The target is an Hpt domain-containing protein from Myxococcales, possibly just one domain of it. The binding site is a helical surface rich in arginine, with exposed leucines and aromatic rings among the charges.

Target sequence: MNVVGYGDERDRARAKLGMLRERFAERLRDRLGELSGLVERAHQEPSAGVLAEAVGAAHRLAGTAGSYGYVEVGEAAAALERSLTRIAGGQDEWEAALGAMSRAREAGP

The starting design, a 76-residue minibinder: MSEVDKVIEILEKLEKENPESEDLNEVIKLVKLVLNDPEKRPDFLDKIMEVLKNHLHSPPEKIAGELYKVVKEYLD

In silico complex, binder last:
């Protein structure tokens, strides 16, 4: 007996894709909020640990956001990572870092 | 072993190695569903294989995102 439902299977796949899209957007919002908080803490009370944490969070966001369809978030996160790395090396790049953080949040869901 | 079977084996290994990554595991379920569709495009398999070739050693969230992009393009 042939199973009727190749159209039904495609509809189920699309529904699951929609659920994943919503989950990815929610997770991206959470990561942007976390990253924003780390950047603010590092700016207000710098420490090597908080800066390293912020660099790592920016790096992960830069590497994944584009795959979920948020190319501008990924590009801004990469710029933020570069600026934060320079700040960790002793350079005053805070204007660039805060600008990149703002761009990432504005491009996000 | 067919190329589809090889890809499924790799995907199942990724599931086993990353049980904590819900995103990866859910996307892998989608990829398997599409691969099981007799009307799937031949290029879908090639694109999945390219993702695995390029990103197998990436963090699971990166793998999930790249697989998701291929599935989204196919289903949209």
């Amino acid at each position: 007996m042939n199973v009727v439902g190749y159209g039904d299977e495609r509809d189920r796949a699309r529904a699951k894709l929609g659920m994943l899209r919503e989950r990815f957007a929610e997770r991206l919002r959470d990561r942007l909020g976390e990253l924003s908080g780390l950047v603010e803490r590092a700016h207000q009370e710098p420490s090597a640990g908080v800066l390293a944490e912020a660099v790592g969070a920016a790096h992960r966001l830069a590497g994944t956001a584009g795959s979920y369809g948020y190319v501008e978030v990924g590009e801004a996160a990469a710029a933020l990572e570069r600026s934060l790395t320079r700040i960790a090396g002793g350079q005053d790049e805070w204007e660039a870092a805060l600008g990149a953080m703002s761009r990432a949040r504005e491009a996000g869901p | 072993m067919s190329e589809v079977d090889k890809v499924i084996e790799i995907l199942e290994k990724l599931e086993k190695e990353n049980p904590e990554s819900e995103d990866l595991n859910e996307v892998i379920k989608l990829v398997k569903l599409v691969l099981n569709d007799p009307e799937k495009r031949p290029d879908f398999l090639d694109k999945i294989m390219e993702v695995l070739k390029n990103h197998l050693h990436s963090p699971p969230e990166k793998i999930a995102g790249e697989l998701y992009k291929v599935v989204k393009e196919y289903l949209d």

The binder meets the site mainly through its second and fourth helices. All structures and effects here come from computational prediction, and real binding may differ.

Q: What does L33F do to the starting design?

A: Predicted affinity is higher, and this mutant becomes the current lead. Leu33, in the binder's second helix, touches only target Ala13, whereas Phe33 also reaches Tyr6, Glu9 and Arg10. The broader ring probably covers enough surface to outweigh contacts lost by binder Glu61 and Leu75.

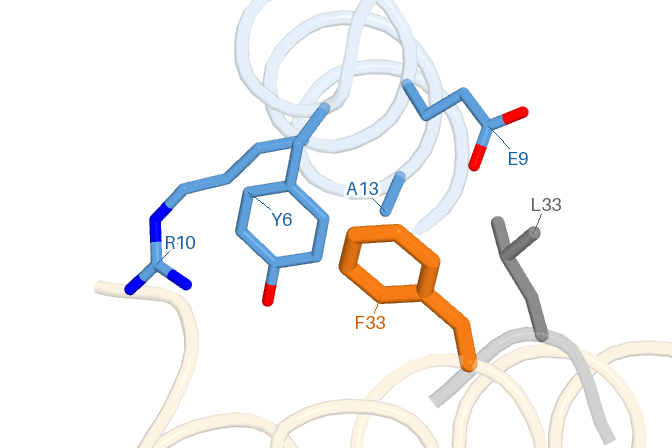
L33F beside target Tyr6, Glu9, Arg10 and Ala13, with the old side chain gray, the new one orange and target residues blue. Each close-up shows one of several predicted models, with close polar atoms joined by dashes; the text counts only contacts that most of the models share.

Q: How does V4T+E22N compare?

A: It brings a predicted gain, and both replacements join the lead. Binder position 4, in the first helix, has no stable target contact either way. Asn22, in the second, only grazes target Arg23, with which Glu22 forms a salt bridge. That bridge is evidently dispensable, but the contacts do not explain the gain.

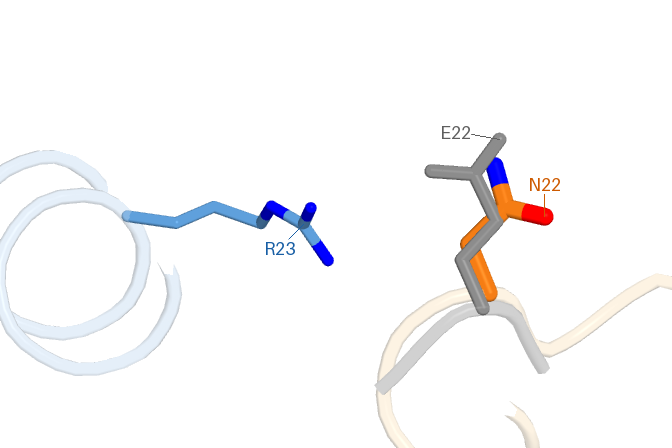
E22N beside target Arg23.

Q: What happens with E66A+L75E?

A: The predicted loss is large, with no reliable placement on the target. In the lead's fourth helix, Glu66 hydrogen-bonds to target Ser67 and Leu75 rests against target Ala13. Alanine cannot make that side-chain bond, and glutamate brings charge to a nonpolar contact. Either could contribute.

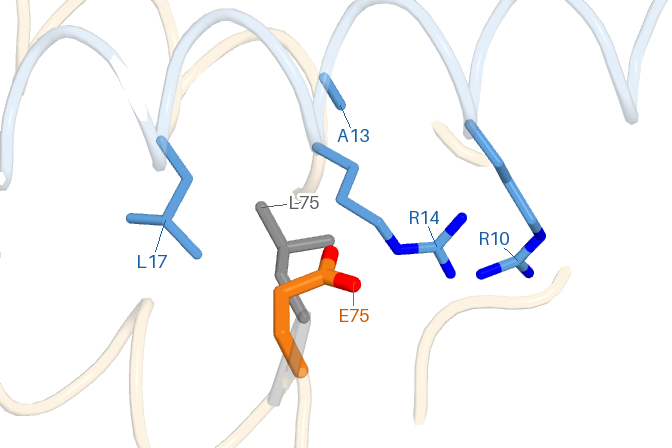
L75E with target Arg10, Ala13, Arg14 and Leu17.

Q: And L30I?

A: This is predicted to weaken binding sharply. Leu30, in the binder's second helix, nestles among target Ala13, Lys16 and Leu17, while Ile30 keeps only Leu17. Both are equally large and hydrophobic, so shape is the likely issue: isoleucine branches closer to the backbone.

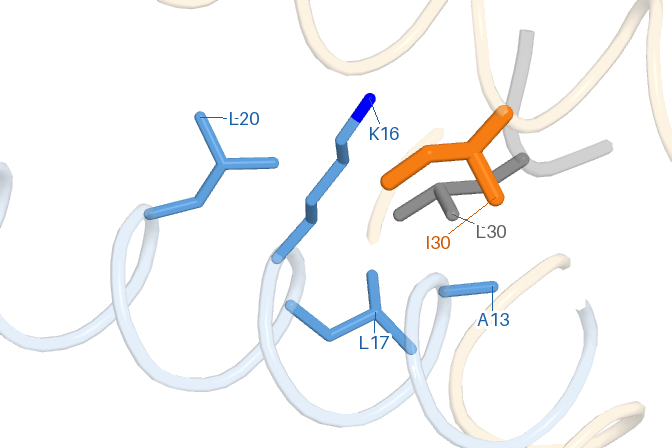
L30I with target Ala13, Lys16, Leu17 and Leu20.

Q: What follows from F33K+Y74F?

A: Predicted affinity is far lower. Binder Lys33 gives up the ring's contacts with target Glu9, Arg10 and Ala13 and lies near the similarly charged Arg12. Position 74, in the fourth helix, keeps its backbone hydrogen bond to target Arg10. Lost packing and repulsion at 33 seem the likelier cause, though neither replacement is tested alone.

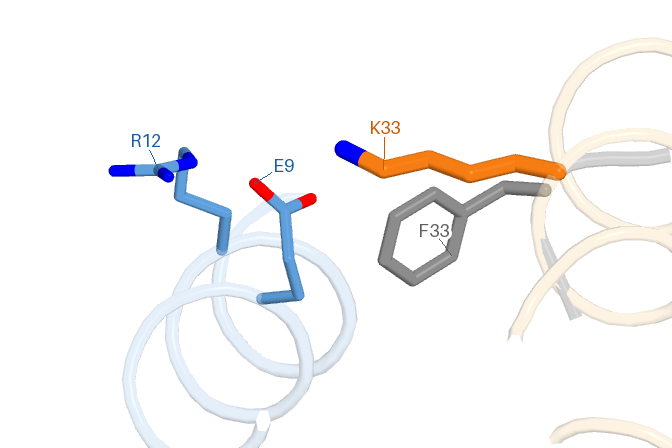
F33K near target Glu9 and Arg12, with the old binder laid onto the new pose.

Q: How does N22Y+G65H fare?

A: It shows a large predicted loss. Binder Tyr22 lies against target Met19 and Arg23. In the fourth helix, Gly65 only skims the target, while His65 meets Phe24, Ser67 and Tyr68 and hydrogen-bonds to that tyrosine's backbone. However, binder Glu61 loses its hold on target Thr64 and Tyr68, suggesting that the added bulk disturbs the fit.

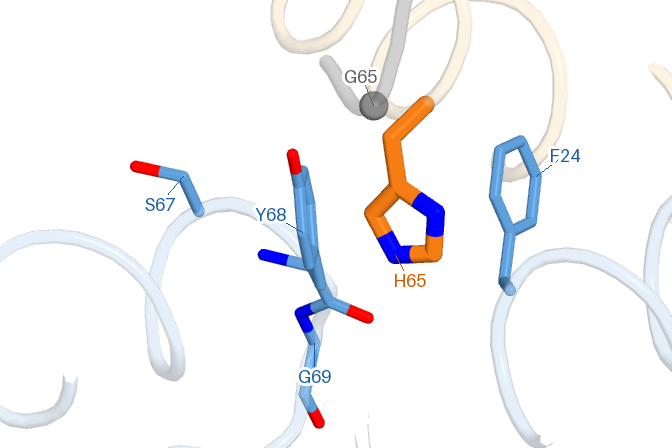
G65H with target Phe24, Ser67, Tyr68 and Gly69.

Q: What is the effect of E66D+L75M?

A: Predicted affinity is lower. The shorter binder Asp66 still hydrogen-bonds to target Ser67 but no longer nestles against it. Met75 extends its packing from target Ala13 to Arg14 and Leu17, while binder Tyr74 loses its backbone bond to Arg10. The wider reach apparently fails to make up for these losses.

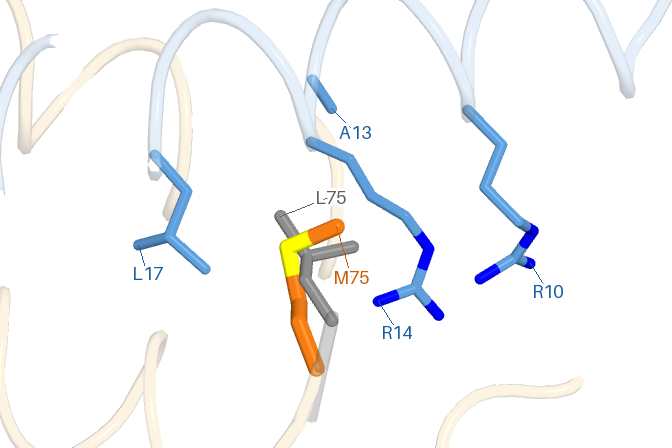
L75M with target Arg10, Ala13, Arg14 and Leu17.

Q: What about E61S+Y68F?

A: Binding is predicted to weaken greatly. Glu61, in the binder's fourth helix, forms salt bridges with target Arg27 and Arg31 and contacts Thr64 and Tyr68; short, neutral Ser61 holds none of them. Binder Phe68 retains the tyrosine's contacts with target Leu17, Leu20 and Phe24 and adds Arg21. This points to the missing glutamate, without isolating it.

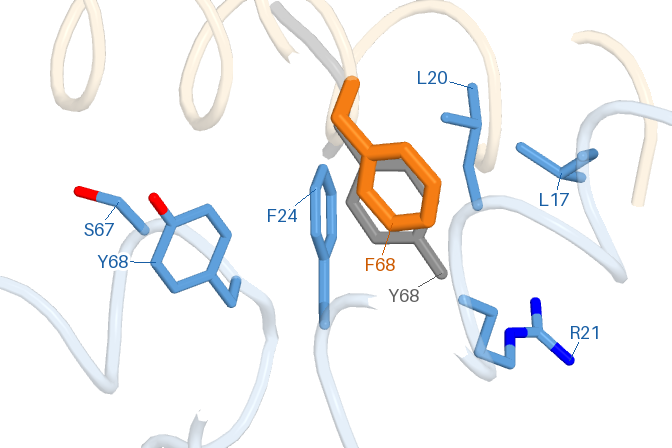
Y68F with target Leu17, Leu20, Arg21, Phe24, Ser67 and Tyr68.

Q: Where does D23A+L75I stand?

A: Its predicted affinity is much lower than the lead's. Asp23, in the binder's second helix, pairs with target Arg23 and Arg27 and leans on Phe24, whereas Ala23 scarcely reaches the surface. Binder Ile75 touches target Ala13, Arg14 and Leu17 but lacks the backbone bond to Arg14. The lost salt bridges are a plausible cause, possibly alongside that bond.

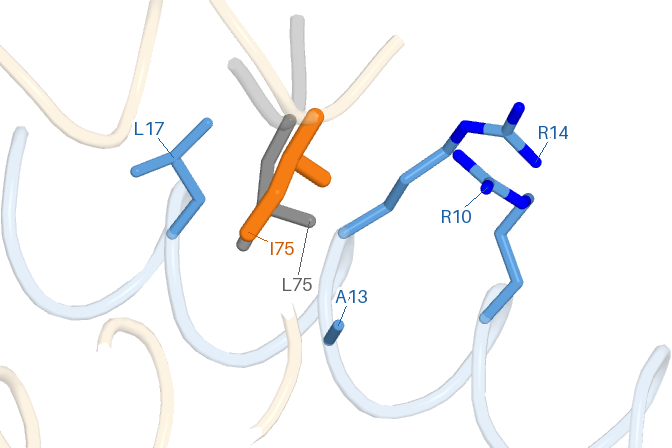
L75I with target Arg10, Ala13, Arg14 and Leu17.

Q: What comes of D23T+Y68K?

A: A large predicted loss results, and the binder's position is too uncertain to assign contacts. Thr23 lacks the charge that pairs with target Arg23 and Arg27. Lys68 puts a positive group where the binder's ring covers target Leu17, Leu20 and Phe24. Both look like poor matches, but their effects cannot be separated.

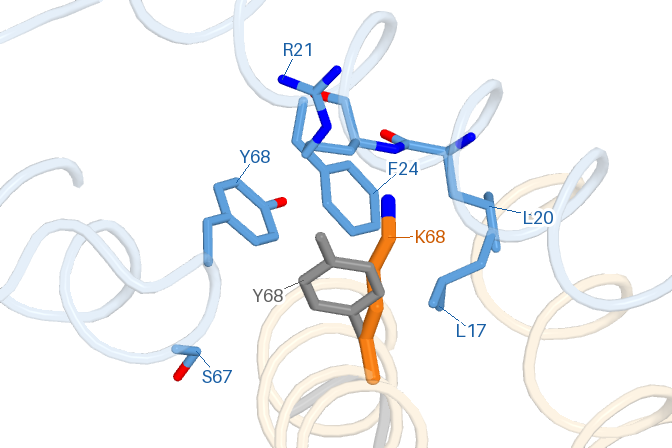
Y68K with target Leu17, Leu20, Arg21, Phe24, Ser67 and Tyr68, the mutant being laid onto the earlier design's pose.

Q: How does D23N+E66W turn out?

A: Predicted affinity falls steeply. Binder Asn23 touches target Leu20 and Phe24 and hydrogen-bonds to Arg23, but forms no salt bridge. Trp66 rests on target Ser67 without glutamate's hydrogen bond. Since asparagine has nearly aspartate's shape, the result suggests that charge matters at 23, although the tryptophan may share responsibility.

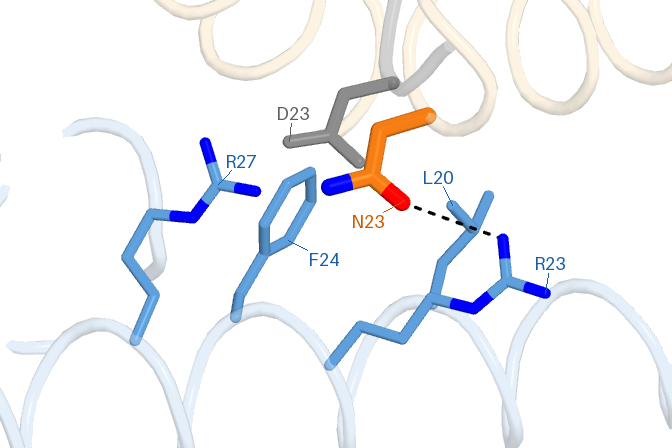
D23N with target Leu20, Arg23, Phe24 and Arg27.

Q: What does K62E+E66K do?

A: It is predicted to strengthen binding greatly and becomes the current lead. In the fourth helix, Lys62's hydrogen bonds to target Gly63 and Ser67 give way to Glu62 resting against Gly63, and Lys66 merely brushes Ser67. Binder Glu61, Tyr68 and Val71 gain contacts with target Arg60, Tyr68 and Leu17, respectively, while some others disappear. Net charge is unchanged, so moving the acid may seat the helix better, but the contacts leave the size of the gain unexplained.

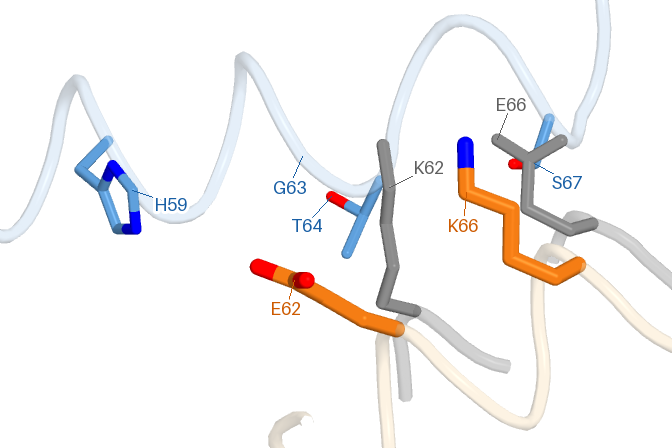
K62E+E66K with target His59, Gly63, Thr64 and Ser67.

Q: How does K69Y affect this lead?

A: Predicted affinity is far lower. Lys69, in the binder's fourth helix, only grazes target Ser67, while Tyr69 settles against Gly69. Binder Glu61, Glu62 and Tyr68 lose their contacts with target Arg60, Gly63 and Tyr68, so the ring may shift the helix, despite new contacts elsewhere.

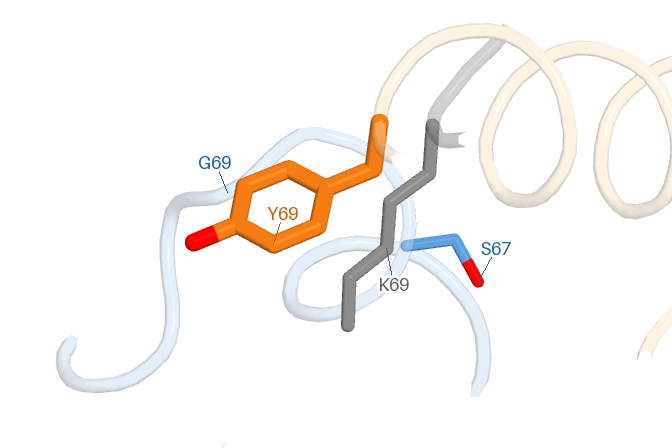
K69Y with target Ser67 and Gly69.

Q: And A64F?

A: The predicted loss is large. Ala64, on the same helix, hardly touches target Tyr68, whereas Phe64 presses against it and Leu20. Binder Tyr68 loses Leu20, and Glu61 and Glu62 lose target Arg60 and Gly63. The new ring seems to crowd out its neighbors.

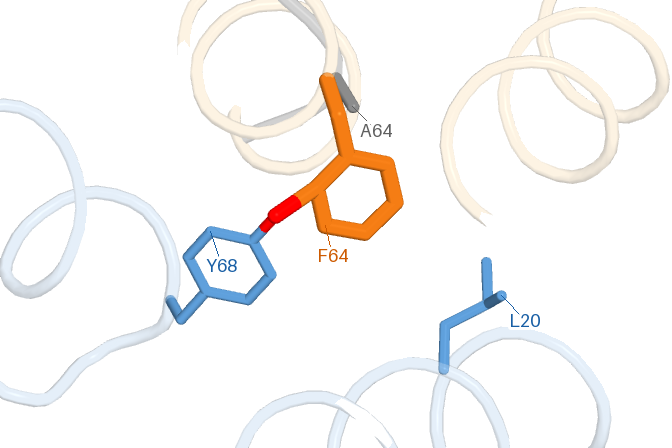
A64F with target Leu20 and Tyr68.

Q: What happens with L30W+K40D?

A: Binding is predicted to be much weaker. Binder Trp30 keeps target Ala13 and Lys16 but exchanges Leu17 for Arg12, while binder Phe33 loses Ala13 and Tyr68 loses Leu20. Loop position 40 has no lasting target contact either way. Tryptophan is probably too bulky here, though an indirect effect of K40D remains possible.

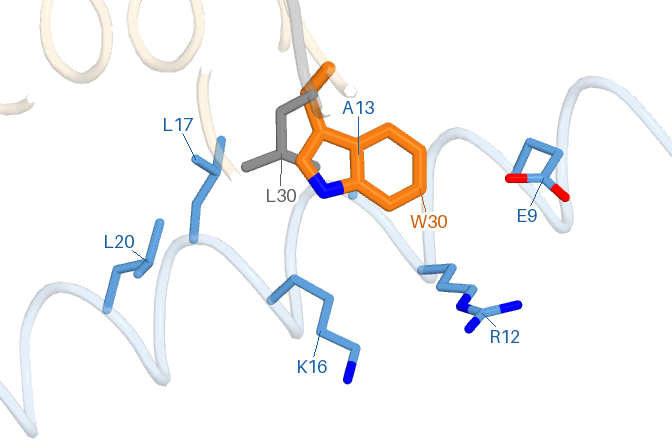
L30W with target Glu9, Arg12, Ala13, Lys16, Leu17 and Leu20.

Q: How does K40Y+G65Y compare?

A: Predicted affinity drops sharply. Binder Tyr40 also makes no stable target contact. Unlike glycine, Tyr65 lies firmly against target Phe24 and Tyr68, but binder Glu61 and Glu62 lose target Arg60 and Gly63, and Glu26 loses Leu20. As with histidine, a ring at 65 may displace the helix, though both mutants carry another replacement.

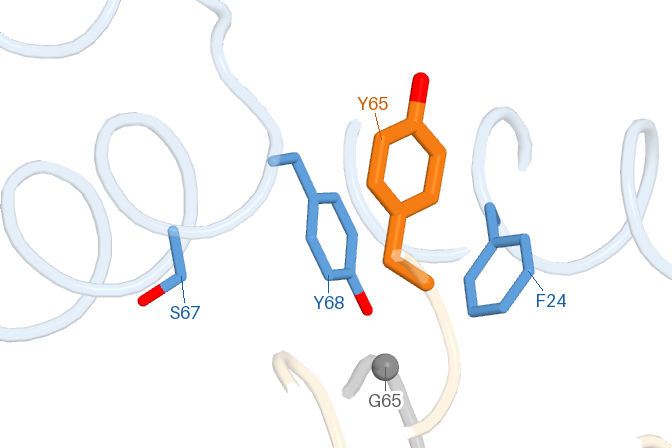
G65Y with target Phe24, Ser67 and Tyr68.

The best design overall carries V4T+E22N+L33F+K62E+E66K, with a confidently modelled interface and much higher predicted affinity than the start.

Its sequence: MSETDKVIEILEKLEKENPESNDLNEVIKLVKFVLNDPEKRPDFLDKIMEVLKNHLHSPPEEIAGKLYKVVKEYLD

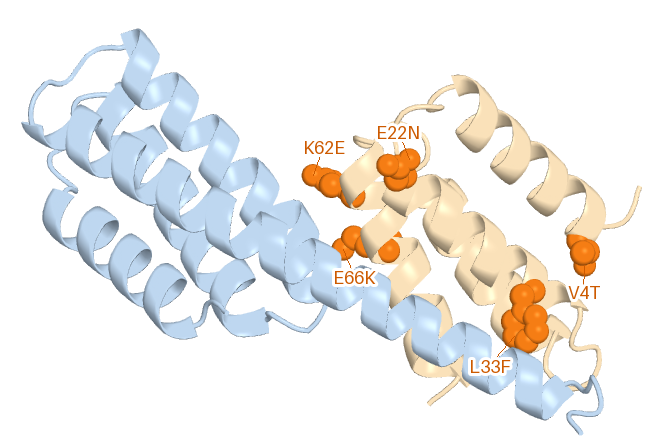
The final complex, with the target pale blue, the binder pale orange and side chains that differ from the start as orange spheres.

Q: What does this target want from a binder?

A: The predictions favor well-fitted hydrophobic side chains along the target helix running from Tyr6 to Leu20. Binder Phe33 covers target Tyr6, Glu9, Arg10 and Ala13, and Leu30 fits among Ala13, Lys16 and Leu17. The binder's Tyr68 ring spans target Leu17, Leu20 and Tyr68, with Val71 and Leu75 adding cover over Leu17. The clearest evidence is for an aromatic ring at 33 and leucine at 30, where replacements are tested alone.

The predictions also favor precisely placed acids: binder Asp23 facing target Arg23 and Arg27, and Glu61 facing Arg31. Binder Glu62 and Lys66 are favored as a pair, while position 22 does not need its charge.

They disfavor isoleucine at binder position 30 and the rings tried at 64 and 69. Less certainly, because the replacements come in pairs, they argue against tryptophan at 30, rings at 65, charges at 33, 68 or 75, and neutral residues at 23 or 61. A larger side chain that gains contacts while dislodging its neighbors is generally predicted to weaken binding here.